The target was the S1 motif domain of the exosome complex exonuclease dis3 from Schizosaccharomyces pombe: GQALKGGVAEEDAYVIKVFKNGFVVFIARFGLEGIVYTKSLSSVLEPNVEYVEDEYKLNIEIRDQPKPQTVQIQMFQQVRVRVTTVRDEHSGKQKVQITLV

The starting antibody Fv, with its heavy chain (HC) and light chain (LC) each numbered sequentially, was: VH: EVQLVQSGAEVKKPGESLKISCKGSGYTFTNYLMGWVRQMPGKGLEWMGMILPQLGESYYSEKFKVQVTISADKSISTAYLQWSSLKASDTAMYYCARGSFALSLAIDYWGQGTLVTVSS VL: DIVMTQTPLSLSVTPGQPASISCRSSQSLLDEYGDIRLHWYLQKPGQSPQLLIYEASKRFSGVPDRFSGSGSGTDFTLKISRVEAEDVGVYYCMQGMTIYPTFGQGTKVEIK

Folding the sequences together gives this model.
Amino acid sequence: GQALKGGVAEEDAYVIKVFKNGFVVFIARFGLEGIVYTKSLSSVLEPNVEYVEDEYKLNIEIRDQPKPQTVQIQMFQQVRVRVTTVRDEHSGKQKVQITLV
Amino acid sequence: EVQLVQSGAEVKKPGESLKISCKGSGYTFTNYLMGWVRQMPGKGLEWMGMILPQLGESYYSEKFKVQVTISADKSISTAYLQWSSLKASDTAMYYCARGSFALSLAIDYWGQGTLVTVSS
Amino acid sequence: DIVMTQTPLSLSVTPGQPASISCRSSQSLLDEYGDIRLHWYLQKPGQSPQLLIYEASKRFSGVPDRFSGSGSGTDFTLKISRVEAEDVGVYYCMQGMTIYPTFGQGTKVEIK
Repeated sequence: GQALKGGVAEEDAYVIKVFKNGFVVFIARFGLEGIVYTKSLSSVLEPNVEYVEDEYKLNIEIRDQPKPQTVQIQMFQQVRVRVTTVRDEHSGKQKVQITLV
Repeated sequence: EVQLVQSGAEVKKPGESLKISCKGSGYTFTNYLMGWVRQMPGKGLEWMGMILPQLGESYYSEKFKVQVTISADKSISTAYLQWSSLKASDTAMYYCARGSFALSLAIDYWGQGTLVTVSS
Repeated sequence: DIVMTQTPLSLSVTPGQPASISCRSSQSLLDEYGDIRLHWYLQKPGQSPQLLIYEASKRFSGVPDRFSGSGSGTDFTLKISRVEAEDVGVYYCMQGMTIYPTFGQGTKVEIK
């Protein structure tokens, strides 16, 4: 896989699993899986999340601004993600954080 | 029903090129990985690499990275394994293998195999 | 690379008797989502491999219930409660932790 320069990259990804609190993406350039938690999609208020299990789908209402934004995530959807390398202070090892762009 | 149908057996000489194929049917071709597995006579299974046809990205084991090219044509639901210059040591059975994200990258369906014989 | 080690490499079984195959990985196969990325295959003589068990313990569609899988972390077992003639062949474990899977060496099961 290609190393992250500067610890940050924006990448094409593909939704491969959906849970009620998040979803897993496959990041094509690196061949890596990573989880995106729904709470990472907002910075002010926790999002309202509707999990439509039968359709492998999340309907996410982000309430950071006066007009809410809605995001739909479903199985096999192509998305863009931000991949960030951070250091775990307890172990000293690098870890990867993934957020939706 | 899911089917993976591979091209027929090949008899080749060292130095020749070869491209074998695997056509997938009965499913959405671009939602799954397509891999290639080598089995040398009397030996076990070796993972060679795979492609994600949705995004056109290929992933190779280090052993095979410069030995073969893996590609796909999603318009006809077909994956390919290709050598530019065969060696006698390439004599083996080659299986295409569908990787399922939902099953934690298990291979849920296999092709029937393509026997490649390379002899001087 | 994650190394997969199977034992035994060969097994002769009287029909109707149980069989047990072990697979050990060089690293944990438990992923961040709680799934166990260990899968079992059977390659019958002259045939392509077929999926038996995925995620350590889940039977694939059409697989008889005499096949069961167990284990977690690095140690895994495939059991056949009563071996039948159609169960002969080579059994492989495979890890799917990353886009670079690896297989065990195989365990040949024969009827004696």

Every structure and every statement about binding here comes from computation, not experiment.

The first design was LC Y33→W + LC T98→Q. In CDR-L1, the tyrosine lay against the target's hydrophobic F19, V24 and I35, while the CDR-L3 threonine had no stable contact. It scored far below the starting baseline. No reliable binding pose emerged, so neither edit could be singled out.

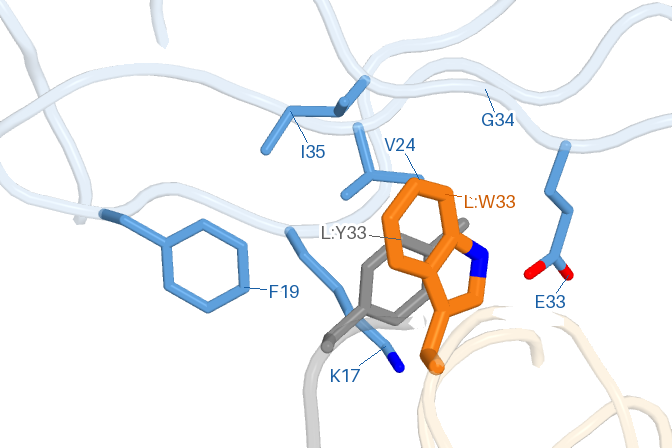
LC Y33→W near target F19, V24 and I35, with the old side chain gray, the new one orange and target residues blue. Throughout, dashed lines are the polar contacts of just the one model drawn; only those that persist from model to model count as bonds in the text.

Next came HC T30→I + HC Q54→F. Both old residues met target Y14, the CDR-H1 threonine through a backbone hydrogen bond and the CDR-H2 glutamine through packing. The pair was predicted to weaken binding. The pose was uncertain, though this area may prefer polar side chains.

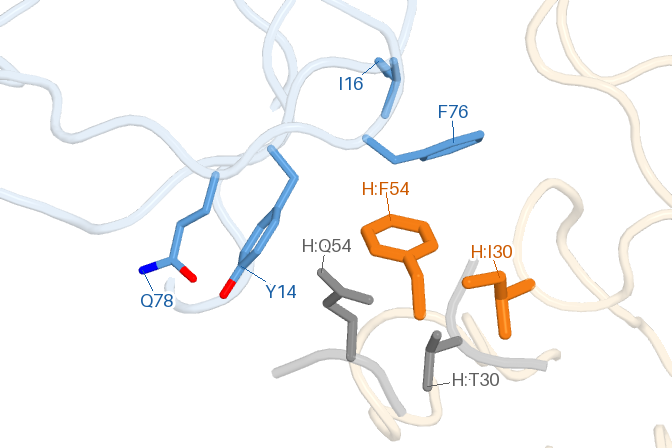
HC T30→I + HC Q54→F near target Y14, I16 and F76.

HC Y59→L + LC R37→E changed both chains. The CDR-H2 tyrosine touched target F26 and G31 and hydrogen-bonded to the A28 backbone. The CDR-L1 arginine formed a salt bridge with target E33, close to the like-charged K17. The modelled interface deteriorated sharply, leaving no dependable pose. Leucine cannot make that hydrogen bond and glutamate could repel E33, so either might have hurt.

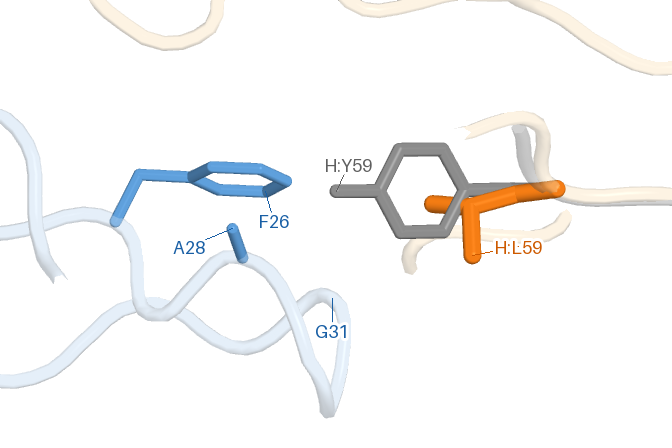
HC Y59→L, overlaid on the earlier pose, with target F26, A28 and G31.

HC Y59→N + LC Y33→S replaced the tyrosines resting on target F26 and F19, respectively. This design scored far below the baseline and could not be placed with confidence. Small polar side chains probably left both hydrophobic patches poorly covered.

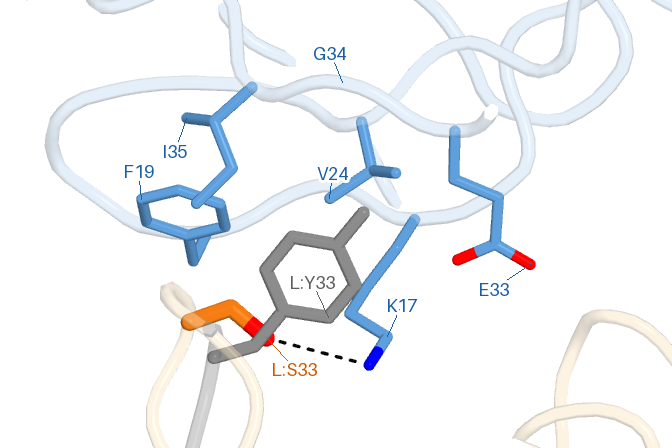
LC Y33→S beside target F19, V24 and I35.

In CDR-H3, HC S104→K + HC L105→F replaced a serine hydrogen-bonded to target K17 and a leucine that grazed target E33. Predicted binding weakened. The new contacts were unclear, but a lysine beside K17 may have brought repulsion.

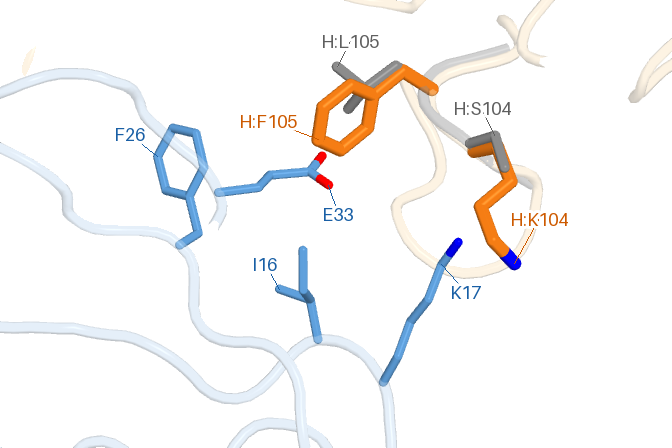
HC S104→K + HC L105→F, overlaid on the earlier pose, near target K17 and E33.

HC E57→Q + HC Y59→I altered two CDR-H2 residues that met target A28, one by packing and one by a hydrogen bond. The design scored far below the baseline, with no trustworthy pose. Isoleucine is hydrophobic, but perhaps could not stand in for tyrosine's ring and hydroxyl.

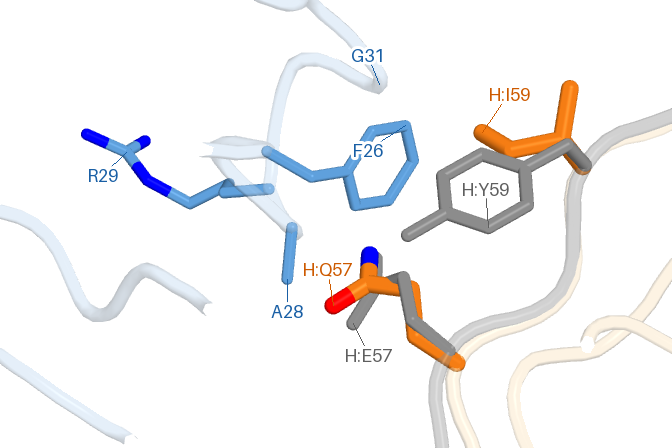
HC E57→Q + HC Y59→I, overlaid on the earlier pose, near target F26, A28 and G31.

HC E57→W + HC Y59→N changed the same two neighbours of target A28. Binding was predicted to weaken greatly, and the pose was again unresolved. A ring at HC 57 apparently did not compensate for removing the one at HC 59.

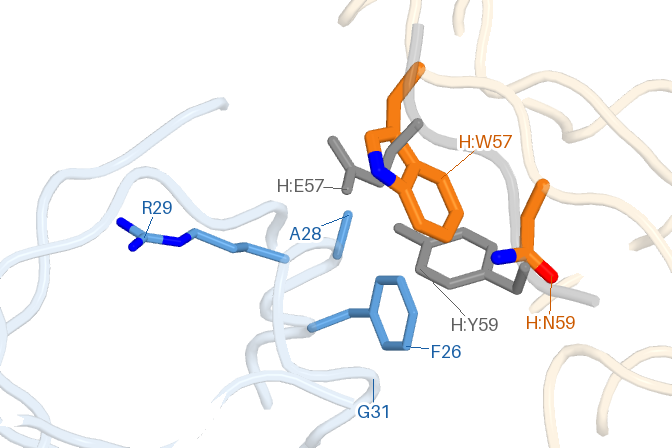
HC E57→W + HC Y59→N near target F26, A28 and R29.

Still on the starting sequence came HC N31→H + HC L52→Y. The CDR-H1 asparagine hydrogen-bonded to target Y14 and touched F76, while the CDR-H2 leucine touched target F26. The modelled interface improved, and this became the baseline. The histidine kept F76 but lost the hydrogen bond. The tyrosine spanned target Y14, F26 and A28, and HC L55 gained contact with Y14. That broader coverage plausibly helped, although the edits were not tested separately.

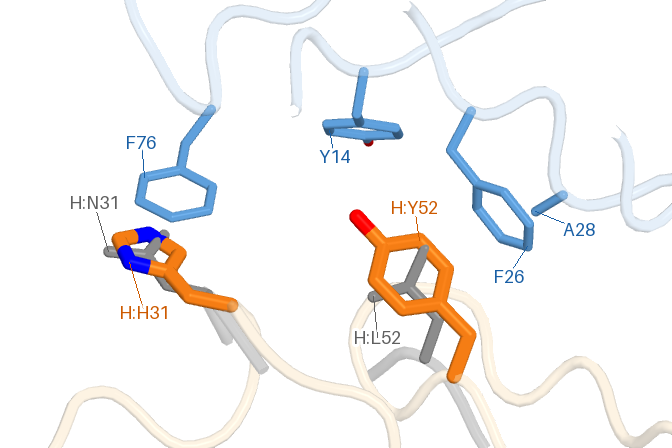
HC N31→H + HC L52→Y with target Y14, F26, A28 and F76.

HC A102→Y + LC Y33→F followed. The CDR-H3 alanine only brushed target I16 and K17, while the LC tyrosine, besides its packing, now hydrogen-bonded to target E33. The design scored far below the new baseline. HC Y102 reached target M75 and F76, but HC S104 lost its bond to K17. LC F33 touched target V24, E33, G34 and I35, without the F19 contact or the hydrogen bond. The lost interactions seemingly outweighed the added packing.

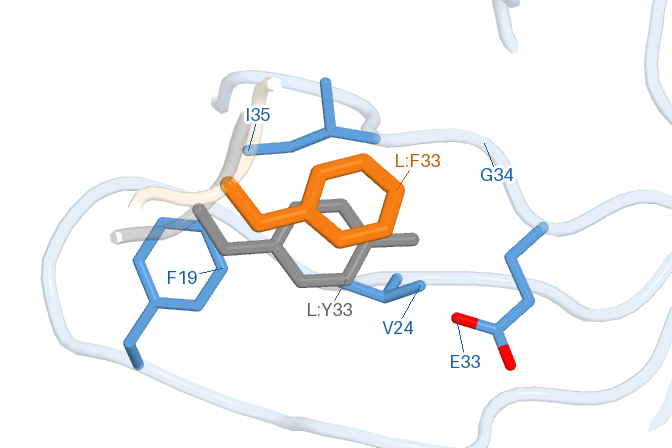
LC Y33→F with target F19, V24, E33 and I35.

HC E57→Q + HC Y59→W returned to the residues covering target F26, A28 and G31. The modelled interface deteriorated. Tryptophan touched all three but made no backbone hydrogen bond, and glutamine only skimmed target A28 and R29. With the earlier replacements, this suggested that HC 59 benefits from both ring and hydroxyl, though it was never edited alone.

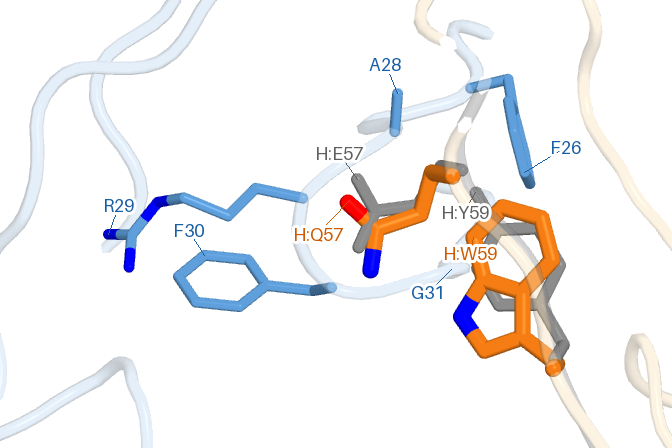
HC E57→Q + HC Y59→W near target F26, A28, R29 and G31.

HC E57→A + LC D35→N replaced two acidic residues, the glutamate against target A28 and a CDR-L1 aspartate salt-bridged to target K17. Predicted binding weakened greatly. Both new residues made only marginal contact, and LC Y33 lost its bond to target E33, although HC L55 picked up A28. Removing the lysine's charge partner was a likely cost.

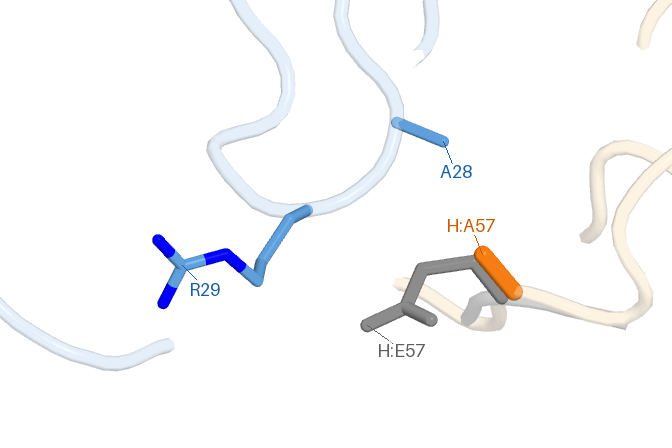
HC E57→A beside target A28 and R29.

HC A102→K + LC Y33→W replaced the alanine near target I16 and K17 and the tyrosine on target F19, V24, E33 and I35. It scored above the baseline and took its place. The lysine packed against target Y56 and hydrogen-bonded to it. The tryptophan gave up the E33 hydrogen bond but covered F19, V24, E33, G34 and I35, and HC L105 settled against E33. Added reach and coverage may both have contributed. The same tryptophan had fared badly in the first design, so its companion edit or the surrounding sequence apparently mattered.

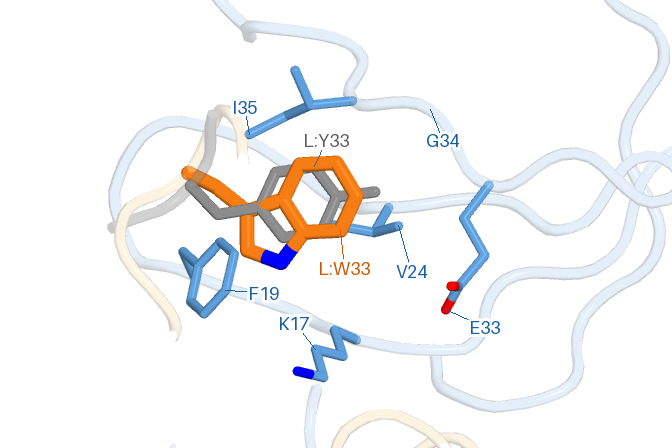
LC Y33→W with target F19, V24, E33, G34 and I35.

From there, HC L55→P + HC E57→F replaced CDR-H2 residues touching target Y14 and A28, respectively. The pair was predicted to strengthen binding and was carried forward as the baseline. Proline touched both Y14 and A28, and phenylalanine lay against A28 and R29, while HC L105 lost its packing on target E33. An aromatic face can suit arginine, and proline may have steadied the loop, but their shares could not be separated.

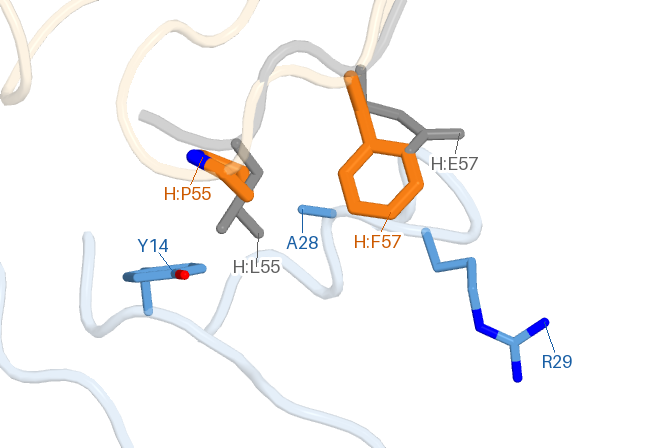
HC L55→P + HC E57→F with target Y14, A28 and R29.

HC F57→L + LC E32→L changed that phenylalanine on target A28 and R29, along with a CDR-L1 glutamate resting on target I35. The modelled interface deteriorated markedly. HC L57 kept only A28, and LC L32 found no lasting partner. Elsewhere, HC Y52 lost A28, and LC E55 in CDR-L2 lost a salt bridge to target K17. Fit seemed to matter more than hydrophobicity alone.

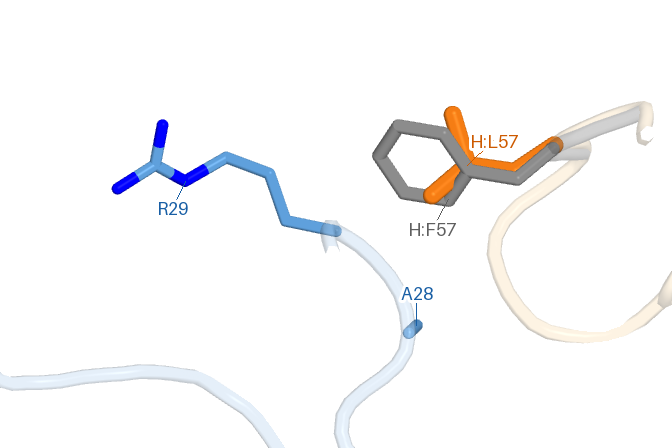
HC F57→L beside target A28 and R29.

HC Y52→F + HC F57→R edited the tyrosine spanning target Y14, F26 and A28 and the ring beside target R29. This design scored far below the baseline and gave no reliable pose. Arginine may have repelled R29, and the missing hydroxyl could also have mattered.

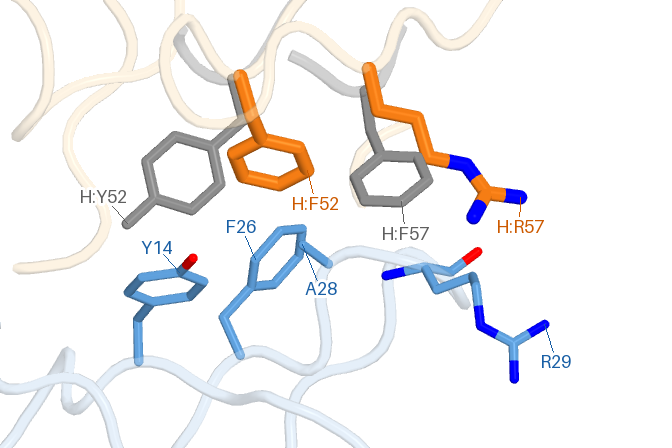
HC Y52→F + HC F57→R, overlaid on the earlier pose, with target Y14, F26, A28 and R29.

HC H31→N + LC D35→N replaced the histidine on target F76 and the aspartate paired with target K17. Binding was predicted to weaken. HC N31 still touched F76, but LC N35 scarcely reached K17, and LC E55 lost its bridge too. HC Y52 and LC E32 also slipped off target A28 and I35, respectively. As before, the likely cost was poorer charge pairing around K17.

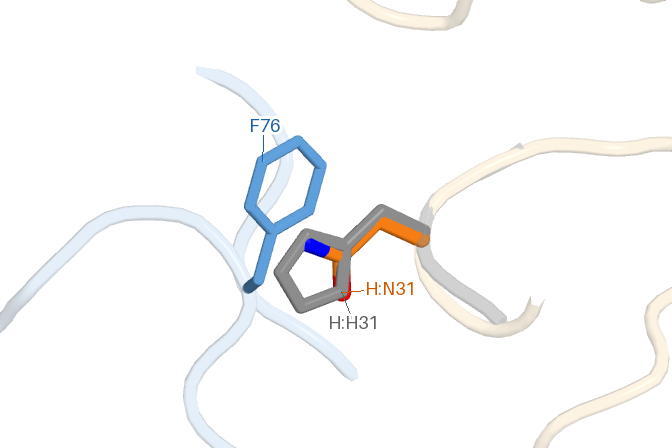
HC H31→N beside target F76.

The best design overall therefore combined HC N31→H + HC L52→Y + HC L55→P + HC E57→F + HC A102→K + LC Y33→W. It scored far above the start, with a confidently modelled interface, and its sequence was: VH: EVQLVQSGAEVKKPGESLKISCKGSGYTFTHYLMGWVRQMPGKGLEWMGMIYPQPGFSYYSEKFKVQVTISADKSISTAYLQWSSLKASDTAMYYCARGSFKLSLAIDYWGQGTLVTVSS VL: DIVMTQTPLSLSVTPGQPASISCRSSQSLLDEWGDIRLHWYLQKPGQSPQLLIYEASKRFSGVPDRFSGSGSGTDFTLKISRVEAEDVGVYYCMQGMTIYPTFGQGTKVEIK

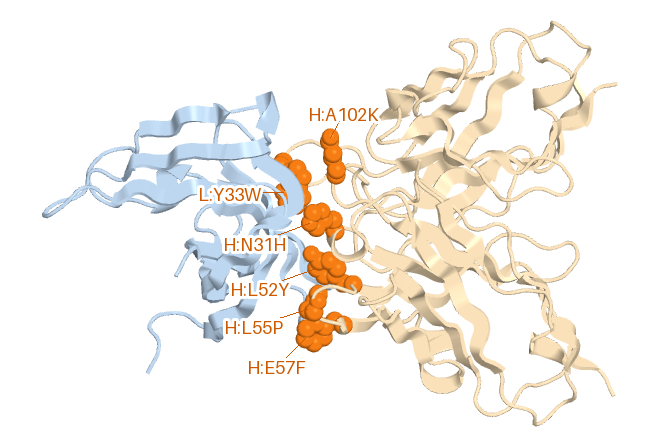
The final complex, with the target pale blue, the binder pale orange and side chains that differ from the start as orange spheres.

Since every edit came paired, the preferences at single positions remain inferences. The predictions favor broad, largely aromatic coverage of target Y14, I16, F26, A28 and R29, supplied by HC Y52, P55, F57 and F101. They favor tyrosine at HC 59, which both packs and bonds to the target's A28 backbone. A large ring at LC 33 suits target F19, V24 and I35, here as tryptophan alongside HC K102, which reaches target Y56, while HC H31 covers target F76.

They also favor matched polar partners: LC D35, LC E55 and HC S104 around target K17, and LC R37 opposite target E33. They argue against trading the interface rings for small or aliphatic side chains, neutralizing LC D35, or adding positive charge at HC 104 or HC 57, beside the target's K17 and R29.